An aspartate closes the chain of the target, an HTH DeoR-type domain-containing protein from Paenibacillaceae. It follows an exposed strand, beside a helix rich in glutamate, and this acidic corner is where an 86-residue minibinder is modelled to sit. All structures and effects on binding here come from a model's predictions, with no experiment behind them.

Target sequence: MSSKNPRRQDALSAAQRKMETLRILEAEGTVRVSGLSRRFNVTEETIRRDLERLELEGIVVRTHGGAVFNRNREQYESPAIQRETQNIEEKKAIVEHALSLIQPGDVIALDASTTCLHLVKQLPNRPLTVLTYSLAIANELVPKTEINVILIGGYLDRDSMANTGIHAEKMVESYHVDKFLFSCHGFDLTRGLTEPSEAHVQLKKKIIEISDELILLTDSSKFRRKSLVRFMGMEDLNRFITDDQLPEEAIHELEEMGVQVIVVD

Starting binder: SVLMRVGDAFVIITVYANGFGRIPMNVEVLREGEEPLQISRDVKKKRKSVEKALRAILRRLEYRLSKEDAEKIVSRAREMARKALQ

Structure prediction before any mutation:
Amino acid sequence: MSSKNPRRQDALSAAQRKMETLRILEAEGTVRVSGLSRRFNVTEETIRRDLERLELEGIVVRTHGGAVFNRNREQYESPAIQRETQNIEEKKAIVEHALSLIQPGDVIALDASTTCLHLVKQLPNRPLTVLTYSLAIANELVPKTEINVILIGGYLDRDSMANTGIHAEKMVESYHVDKFLFSCHGFDLTRGLTEPSEAHVQLKKKIIEISDELILLTDSSKFRRKSLVRFMGMEDLNRFITDDQLPEEAIHELEEMGVQVIVVD
Amino acid sequence: SVLMRVGDAFVIITVYANGFGRIPMNVEVLREGEEPLQISRDVKKKRKSVEKALRAILRRLEYRLSKEDAEKIVSRAREMARKALQ
């Protein structure tokens, strides 16, 4: 049982569960899925996901019905990531980090941005499902036969090589995605994310509604750029990957909103 | 990752060299009564980039924690980053 923005709206947040689980582990050395499920009034599947995340961090070792505290933290192996000028590498770094967030078997949505096009050009041919309204992205994925592609149909916008319109919007409603990776033409801490096209915005809003995690990919040159149509607030993002030219004050404010800002150099 | 208890907070530090010449760094602060804070940097594998990131992390931590506690966290992150630079 989770919402699109559970950390900000739910009565018992994932962070609260994590902190209490850590306290129990610190005091008792072990936890049980059934015990935590009852204690936190959440499903056992939710607890298993919590414990899997802690195991990935090296905090616990999973057992059949729970987890034990990992006392050998100093030996934890991280899962898997210079220069005088970095302008050439900034777009690559944003895309490279974004690729690391995509797990085998994920269902992802991609907007029709050039950033997402660069992402798919580097996406390895491994099991995934990709939902997109971009013909350019769909075309790039044709030879990647391990990837299932859902191309949203609709009215073709030749300038963006993407499908939009009321039928595209209705088609999106039939799906659910794990992660929506997208860009914007402008963003501002008070006005939110904006685009120049109402048709694209309406479709993006529908994709936002079907997505568990919202990940913005854009460089800092879009900061405080003005564009006609707002499609979401910055506080609704889960993650934002951007470069180190974004002012520190903006980064800090976003972090206080609960957004994970990944600053690449 | 390294788990620290700093004051009344749990702090999880993740710093590693990835196989592509970069060092992702994350500091998560979990404190009762506060939203979780995640401070995330992904920098080039070189000393200057790492030190710039560590200073940014320290400045951000000082918004939520005492200077002493923030410096403890960054000292540990610096240690991990030195190993990752090797």

The binder's fourth strand pairs with the target's strand through backbone hydrogen bonds, from Ser40 to the target's Val263 and from Asp42 to its Val263 and terminal Asp265. The binder's first helix faces the target's Asp244, Glu248, His252, Glu255 and Glu256. Every swap is in the binder, and each mutant is built on, and compared with, the best design so far.

## Leu37 and Ile39

Both fourth-strand residues only graze the target's Glu255. What do Leu37Tyr and Ile39Met do together?

The mutant ranks worse and is dropped. It has no reliable placement on the target, and such faint original contacts hardly explain why.

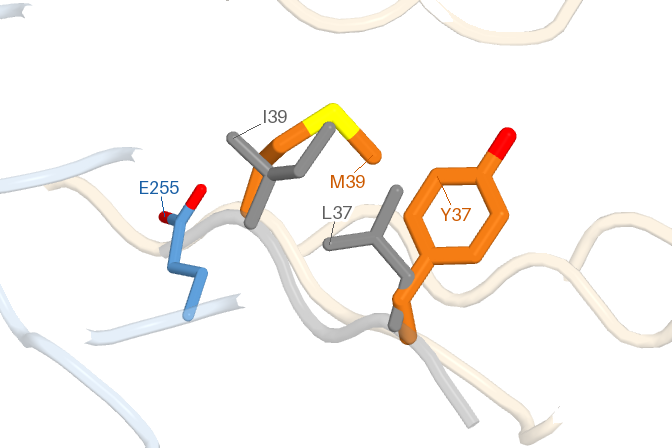
Leu37Tyr and Ile39Met near the target's Glu255, with old side chains in gray, new ones in orange and target residues in blue. Throughout, dashed lines are the polar contacts of just the one model drawn; only those that persist from model to model count as bonds in the text.

## Strand, helix and chain start

Ser40 hydrogen-bonds to the target's Gln260 and rests on its Ile262, Lys44 holds its Asp265, and Arg60 lies against its His252 and pairs with its Glu255. Ser1 has no lasting contact. How does a mutant with Ser1Tyr, Ser40His, Lys44Glu and Arg60Val fare?

Computed binding goes down sharply, and no dependable pose emerges. Losing two positive charges and adding a negative one probably suits this acidic surface badly, though no swap is isolated.

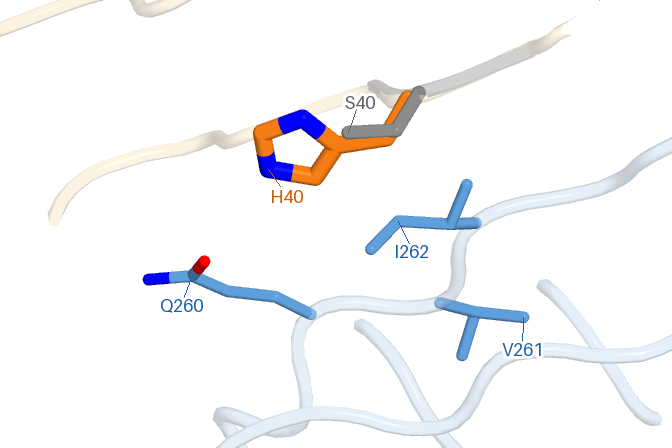
Ser40His beside the target's Gln260, Val261 and Ile262.

## Loop residue 18

Asn18 sits in a binder loop with no steady hold on the target. Does Asn18Thr matter?

It ranks better and is carried forward. Threonine makes no steady contact either, so the interface offers no explanation; an effect on the loop's shape is possible.

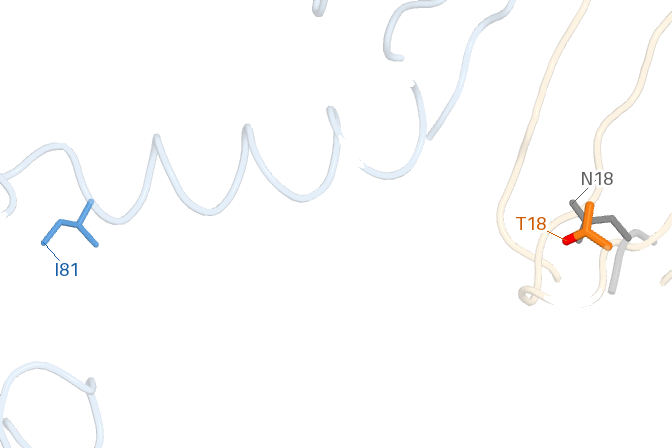
Asn18Thr, shown with the target's Ile81.

## Along the fourth strand

Gln38 and Ser40 hydrogen-bond to the target's Gln260, Arg41 leans on its Val263, and helix residue Tyr63 on its His252. What follows from Gln38Leu, Ser40Tyr, Arg41Val and Tyr63Asn?

The mutant ranks far lower and cannot be docked with confidence. Leucine has no side-chain hydrogen bond to offer, and tyrosine may crowd the paired strands, but the causes cannot be separated.

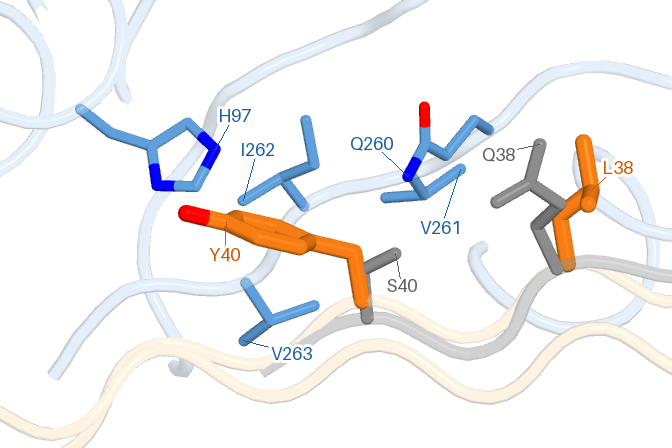
Ser40Tyr and Gln38Leu laid onto the earlier pose, with the target's His97 and Gln260 to Val263.

## The first two strands

Neither Met4, in the binder's first strand, nor Thr14, in its second, touches the target consistently. What about Met4Glu with Thr14Leu?

The modelled interface improves, and both swaps are kept. The new side chains also stay out of steady contact, while the binder's Glu35 now meets the target's Gly258. The benefit looks indirect and belongs to the pair.

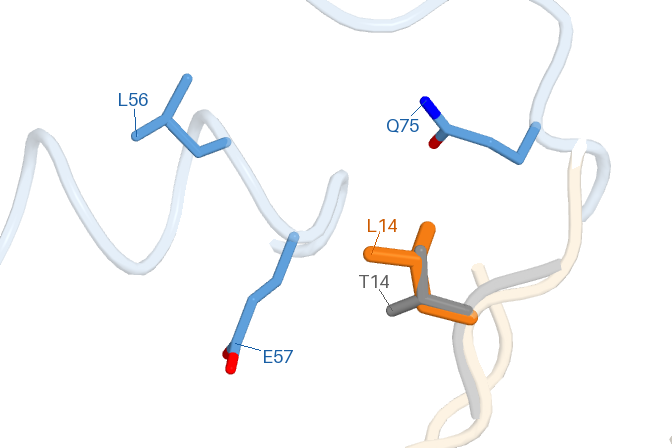
Thr14Leu with the target's Leu56, Glu57 and Gln75, the old binder laid onto the new pose.

## Loop, strand and helix

Loop residue Phe20 rests on the target's Arg83 and Glu96. Ser40 and Asp42 pair with the target's strand, Asp42 also hydrogen-bonds to its His97, and Arg59 forms a salt bridge with its Glu248. How do Phe20Lys, Ser40Tyr, Asp42Gly and Arg59Lys combine?

They are expected to reduce affinity greatly, and the pose becomes uncertain. Glycine loses the side chain that reaches His97 and tends to loosen strands, which may compound the bulk at position 40.

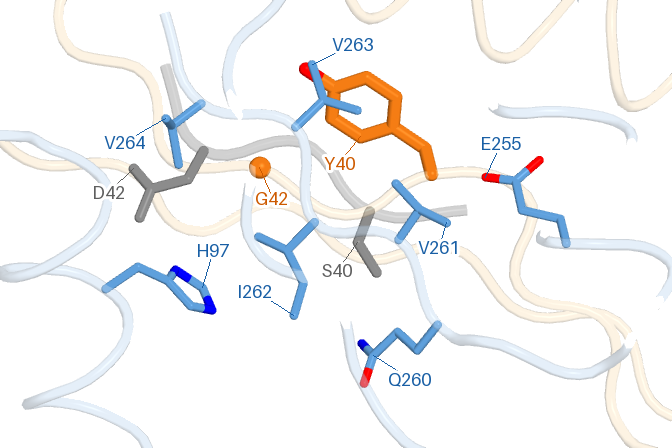
Asp42Gly and Ser40Tyr laid onto the earlier pose, with the target's His97, Glu255 and Gln260 to Val264.

## Leu14 and Val43

Leu14 has no regular partner on the target, whereas Val43 lies against its Asp265. What is the effect of Leu14Gln and Val43Pro?

This mutant ranks much worse. Gln14 reaches the target's Glu57 and Ser1 its Gly58, but Pro43 leaves Asp265, and the binder's Ser49 loses its hydrogen bond there. Proline plausibly distorts the strand where it grips the target's terminus.

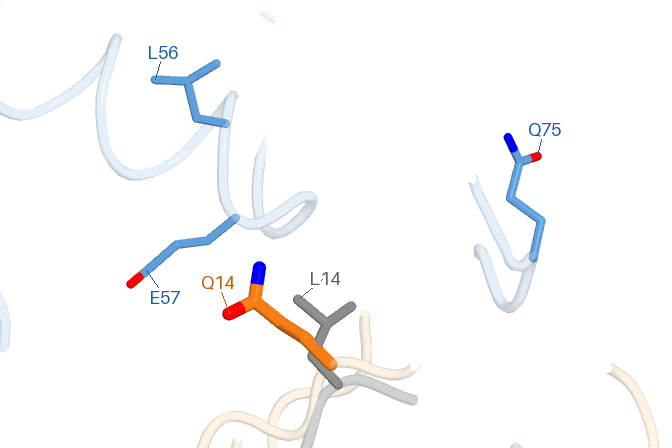
Leu14Gln near the target's Leu56, Glu57 and Gln75.

## Ser40 and Lys83

Ser40 hydrogen-bonds to the target's Gln260, while the binder's Lys83, in its second helix, makes no stable contact. How do Ser40Met and Lys83Arg compare?

The modelled interface deteriorates badly. Met40 keeps the backbone pairing and touches the target's Gln260 and Ile262, but the hydrogen bond to Gln260 is gone. So are the links from Asn26, Glu35 and Arg60 to the target's Gln260, Gly258 and Glu256. Since the new Arg83 contacts nothing steadily, replacing the small, polar serine is the likelier cause.

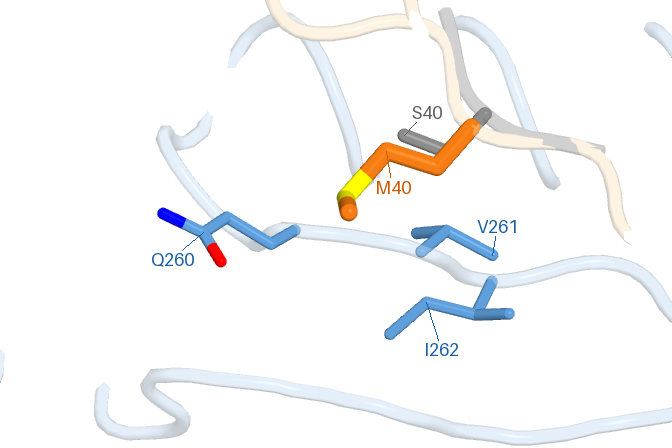
Ser40Met against the target's Gln260, Val261 and Ile262.

## Arg41

This strand residue lies on the target's Val263. What happens with Arg41Leu alone?

Computed binding goes down, so arginine stays. Leucine only brushes Val263, and although Arg60 gains contact with the target's Ile251, Asn26 and Gln38 lose their hydrogen bonds to its Gln260, and Glu35 leaves its Gly258. Arginine probably offers both reach and a charge that suits the nearby Glu255.

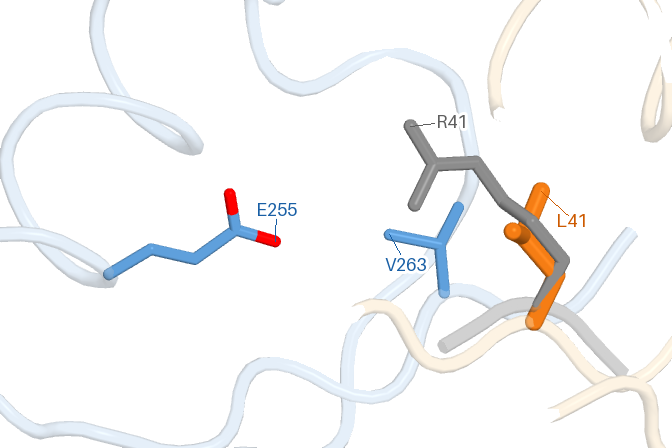
Arg41Leu with the target's Glu255 and Val263.

## Phe20

The ring of Phe20 contacts the target's Arg83 and Glu96. How does Phe20Lys do by itself?

It ranks about the same and is not adopted. Lysine keeps only the Glu96 contact, and Arg60 loosens from the target's Glu255 and Glu256. The ring appears dispensable.

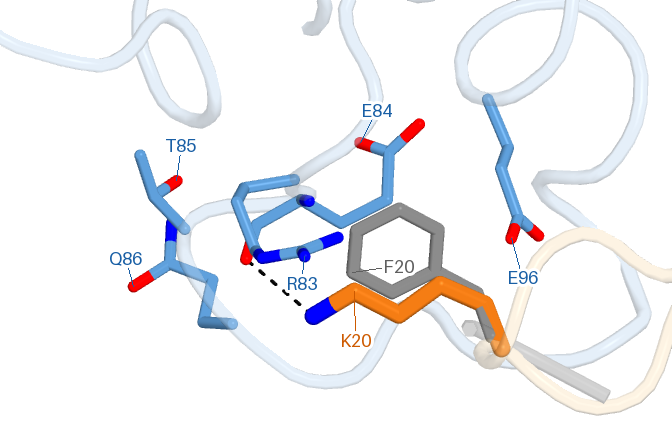
Phe20Lys with the target's Arg83 to Gln86 and Glu96, the old binder laid onto the new pose.

## Two loops and the strand

Phe20 touches the target's Arg83 and Glu96, Glu35 its Gly258, Ser40 its strand and Lys44 its Asp265. Where do Phe20Ile, Glu35Asp, Ser40Pro and Lys44Asp lead?

The mutant ranks far lower, without a trustworthy pose. Proline lacks the backbone NH used in strand pairing, and Asp44 would face another acid. Either could contribute.

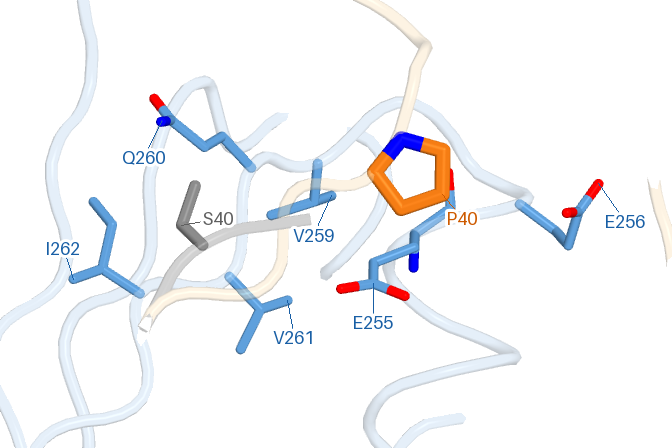
Ser40Pro laid onto the earlier pose, with the target's Glu255, Glu256 and Val259 to Ile262.

## Tyr63

In the binder's first helix, Tyr63 rests against the target's His252. What does Tyr63Arg change?

Computed binding holds roughly level, and tyrosine stays. Arginine keeps the contact and adds a hydrogen bond to His252, while Glu35 slips off the target's Gly258. The gain and loss may offset each other.

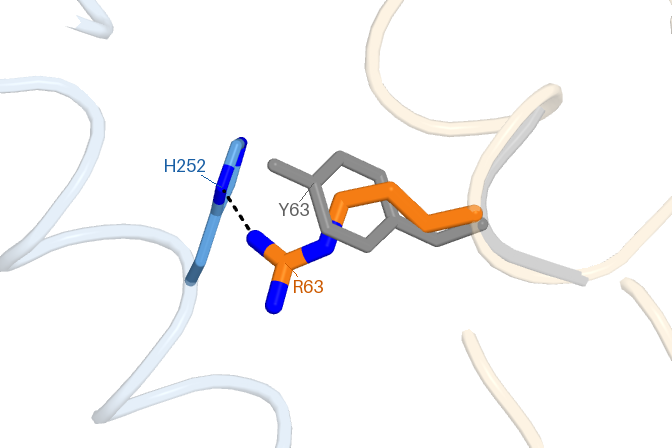
Tyr63Arg next to the target's His252, the old binder laid onto the new pose.

## Arg31 and Glu35

In one binder loop, Arg31 skims the target's Met19 and Glu35 meets its Gly258. What comes of Arg31Lys and Glu35Asp, which preserve both charges?

Predicted affinity is greatly reduced, and the binder finds no convincing position. These modest contacts do not account for so large a change.

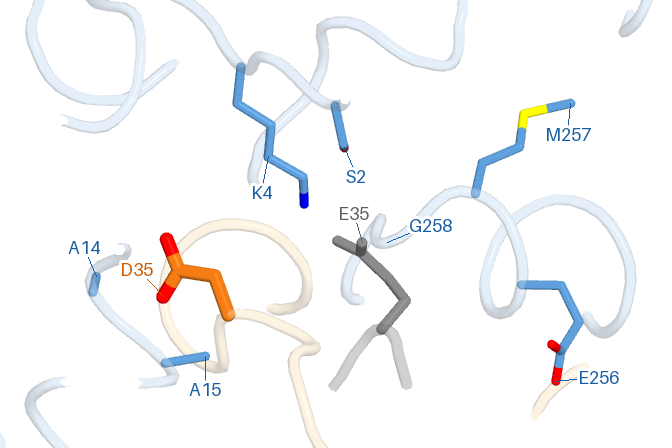
Glu35Asp laid onto the earlier pose, with target residues including Glu256, Met257 and Gly258.

## Around the rim

Phe20 contacts the target's Arg83 and Glu96, Glu35 its Gly258, and Gln38 hydrogen-bonds to its Gln260. Helix residue Arg47 has no steady partner. How do Phe20Lys, Glu35Pro, Gln38Arg and Arg47Glu fare?

The mutant ranks higher and becomes the best design so far. Lys20 just grazes Glu96, Arg38 lies on Gln260 without the hydrogen bond, and Pro35 and Glu47 make no steady contact. Asn26 lets go of the target's Gln260, and Arg60 loosens from its Glu255 and Glu256. These losses cannot explain the gain; proline may stiffen the loop, but that is untested alone.

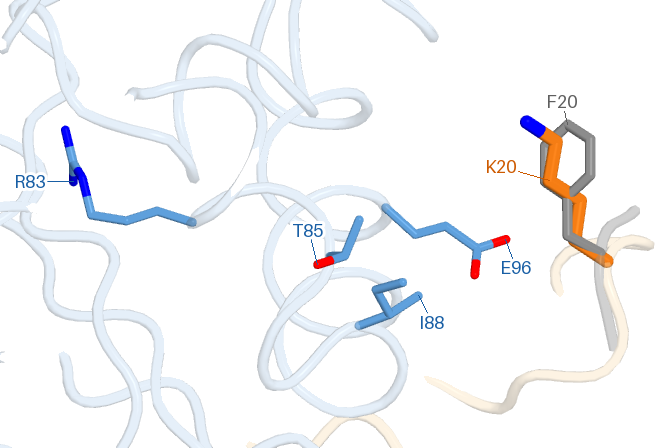
Phe20Lys with the target's Arg83, Thr85, Ile88 and Glu96.

## Arg38

Arg38 lies along the target's Gln260. What does Arg38Ile do?

The ranking hardly moves, and arginine is retained. The pose shifts, but isoleucine also rests on Gln260, suggesting that this contact needs no charge.

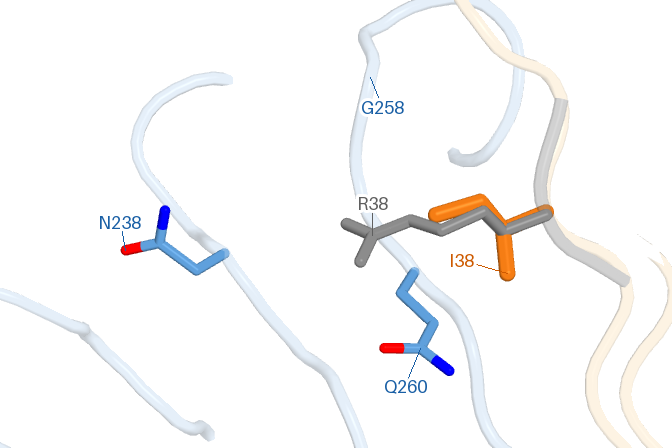
Arg38Ile with the target's Asn238, Gly258 and Gln260.

## Aromatic side chains

Arg38 and Ser40 meet the target's Gln260, Lys52 forms a salt bridge with its Asp244, and Tyr63 touches its His252. What results from Arg38Tyr, Ser40Trp, Lys52His and Tyr63His?

Computed binding goes down steeply. Tyr38 and His63 keep their partners, and Trp40 reaches the target's His97 and Ile262, but the Gln260 hydrogen bond and Asp244 salt bridge vanish, as does Arg22's hydrogen bond to the target's Asp265. New contacts from the binder's Leu3, Arg5 and Ile12 apparently cannot make up for these polar links.

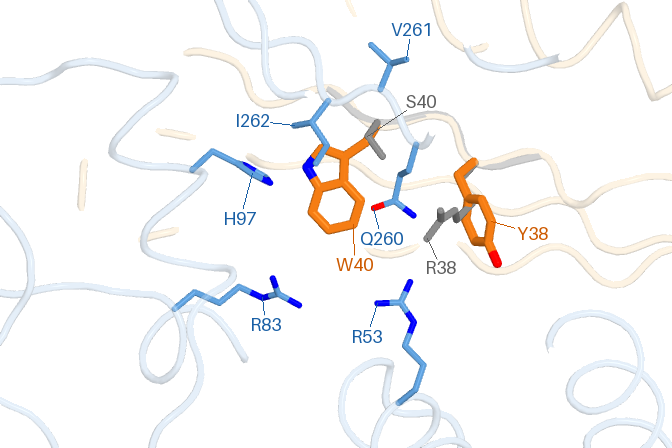
Ser40Trp and Arg38Tyr with target residues including His97, Gln260 and Ile262, the old binder laid onto the new pose.

## Phe10 and Tyr63

Phe10, in the second strand, has no consistent target contact, and Tyr63 lies on the target's His252. What do Phe10Gln and Tyr63Arg do together?

The modelled interface improves greatly, and both are kept. Gln10 makes no steady contact, but in a shifted pose Arg63 stays on His252 and forms a salt bridge with the target's Glu249. Arg60 regains the target's Glu256, while Leu37 leaves its Glu255. Charge pairing is a plausible reason, yet Tyr63Arg alone was neutral earlier, so Gln10 or the intervening swaps may be needed.

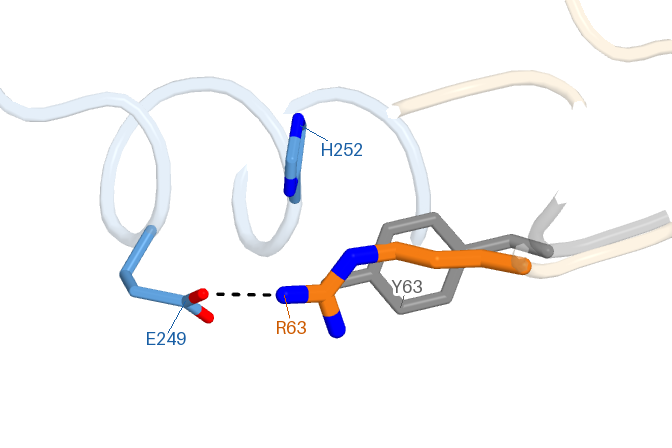
Tyr63Arg with the target's Glu249 and His252.

## What the target wants

The mutant with Phe10Gln and Tyr63Arg is the best overall, ranking far above the start with a confidently predicted interface. It also carries Met4Glu, Thr14Leu, Asn18Thr, Phe20Lys, Glu35Pro, Gln38Arg and Arg47Glu.

Final binder: SVLERVGDAQVIILVYATGKGRIPMNVEVLREGEPPLRISRDVKKKEKSVEKALRAILRRLERRLSKEDAEKIVSRAREMARKALQ

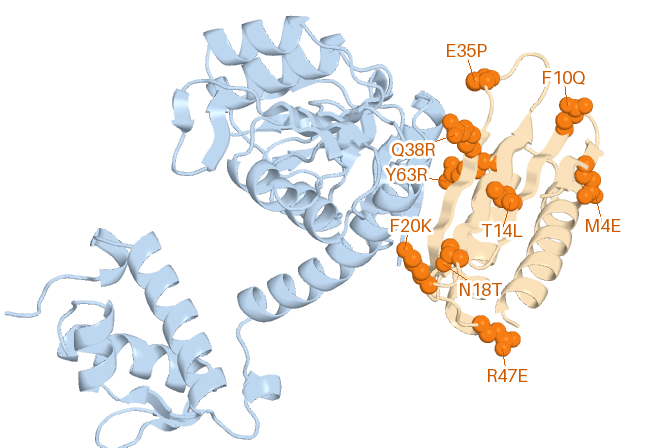
The final complex, with the target in pale blue, the binder in pale orange and side chains that differ from the start as orange spheres.

The predictions favor an intact binder strand paired with the target's Val263 and Asp265. Position 40 appears to need a small hydrogen-bonding side chain: every mutant replacing serine ranks far worse, though each carries other swaps too. Keep the long, basic Arg41 over the target's Val263, Asp42 at its His97, and Arg22, Val43, Lys44 and Ser49 around its Asp265.

They also favor a basic helix face, with Lys52, Arg59, Arg60, Arg63 and Arg64 meeting the target's Asp244, Glu248, Glu249, Glu255 and Glu256. Positions 20 and 38 are more tolerant, and swaps outside the interface are worth exploring. The patterns to avoid, all drawn from combined swaps, are bulk at 40, proline or glycine in the pairing strand, acids at 44, aspartate at 35 and loss of positive charge on the helix face.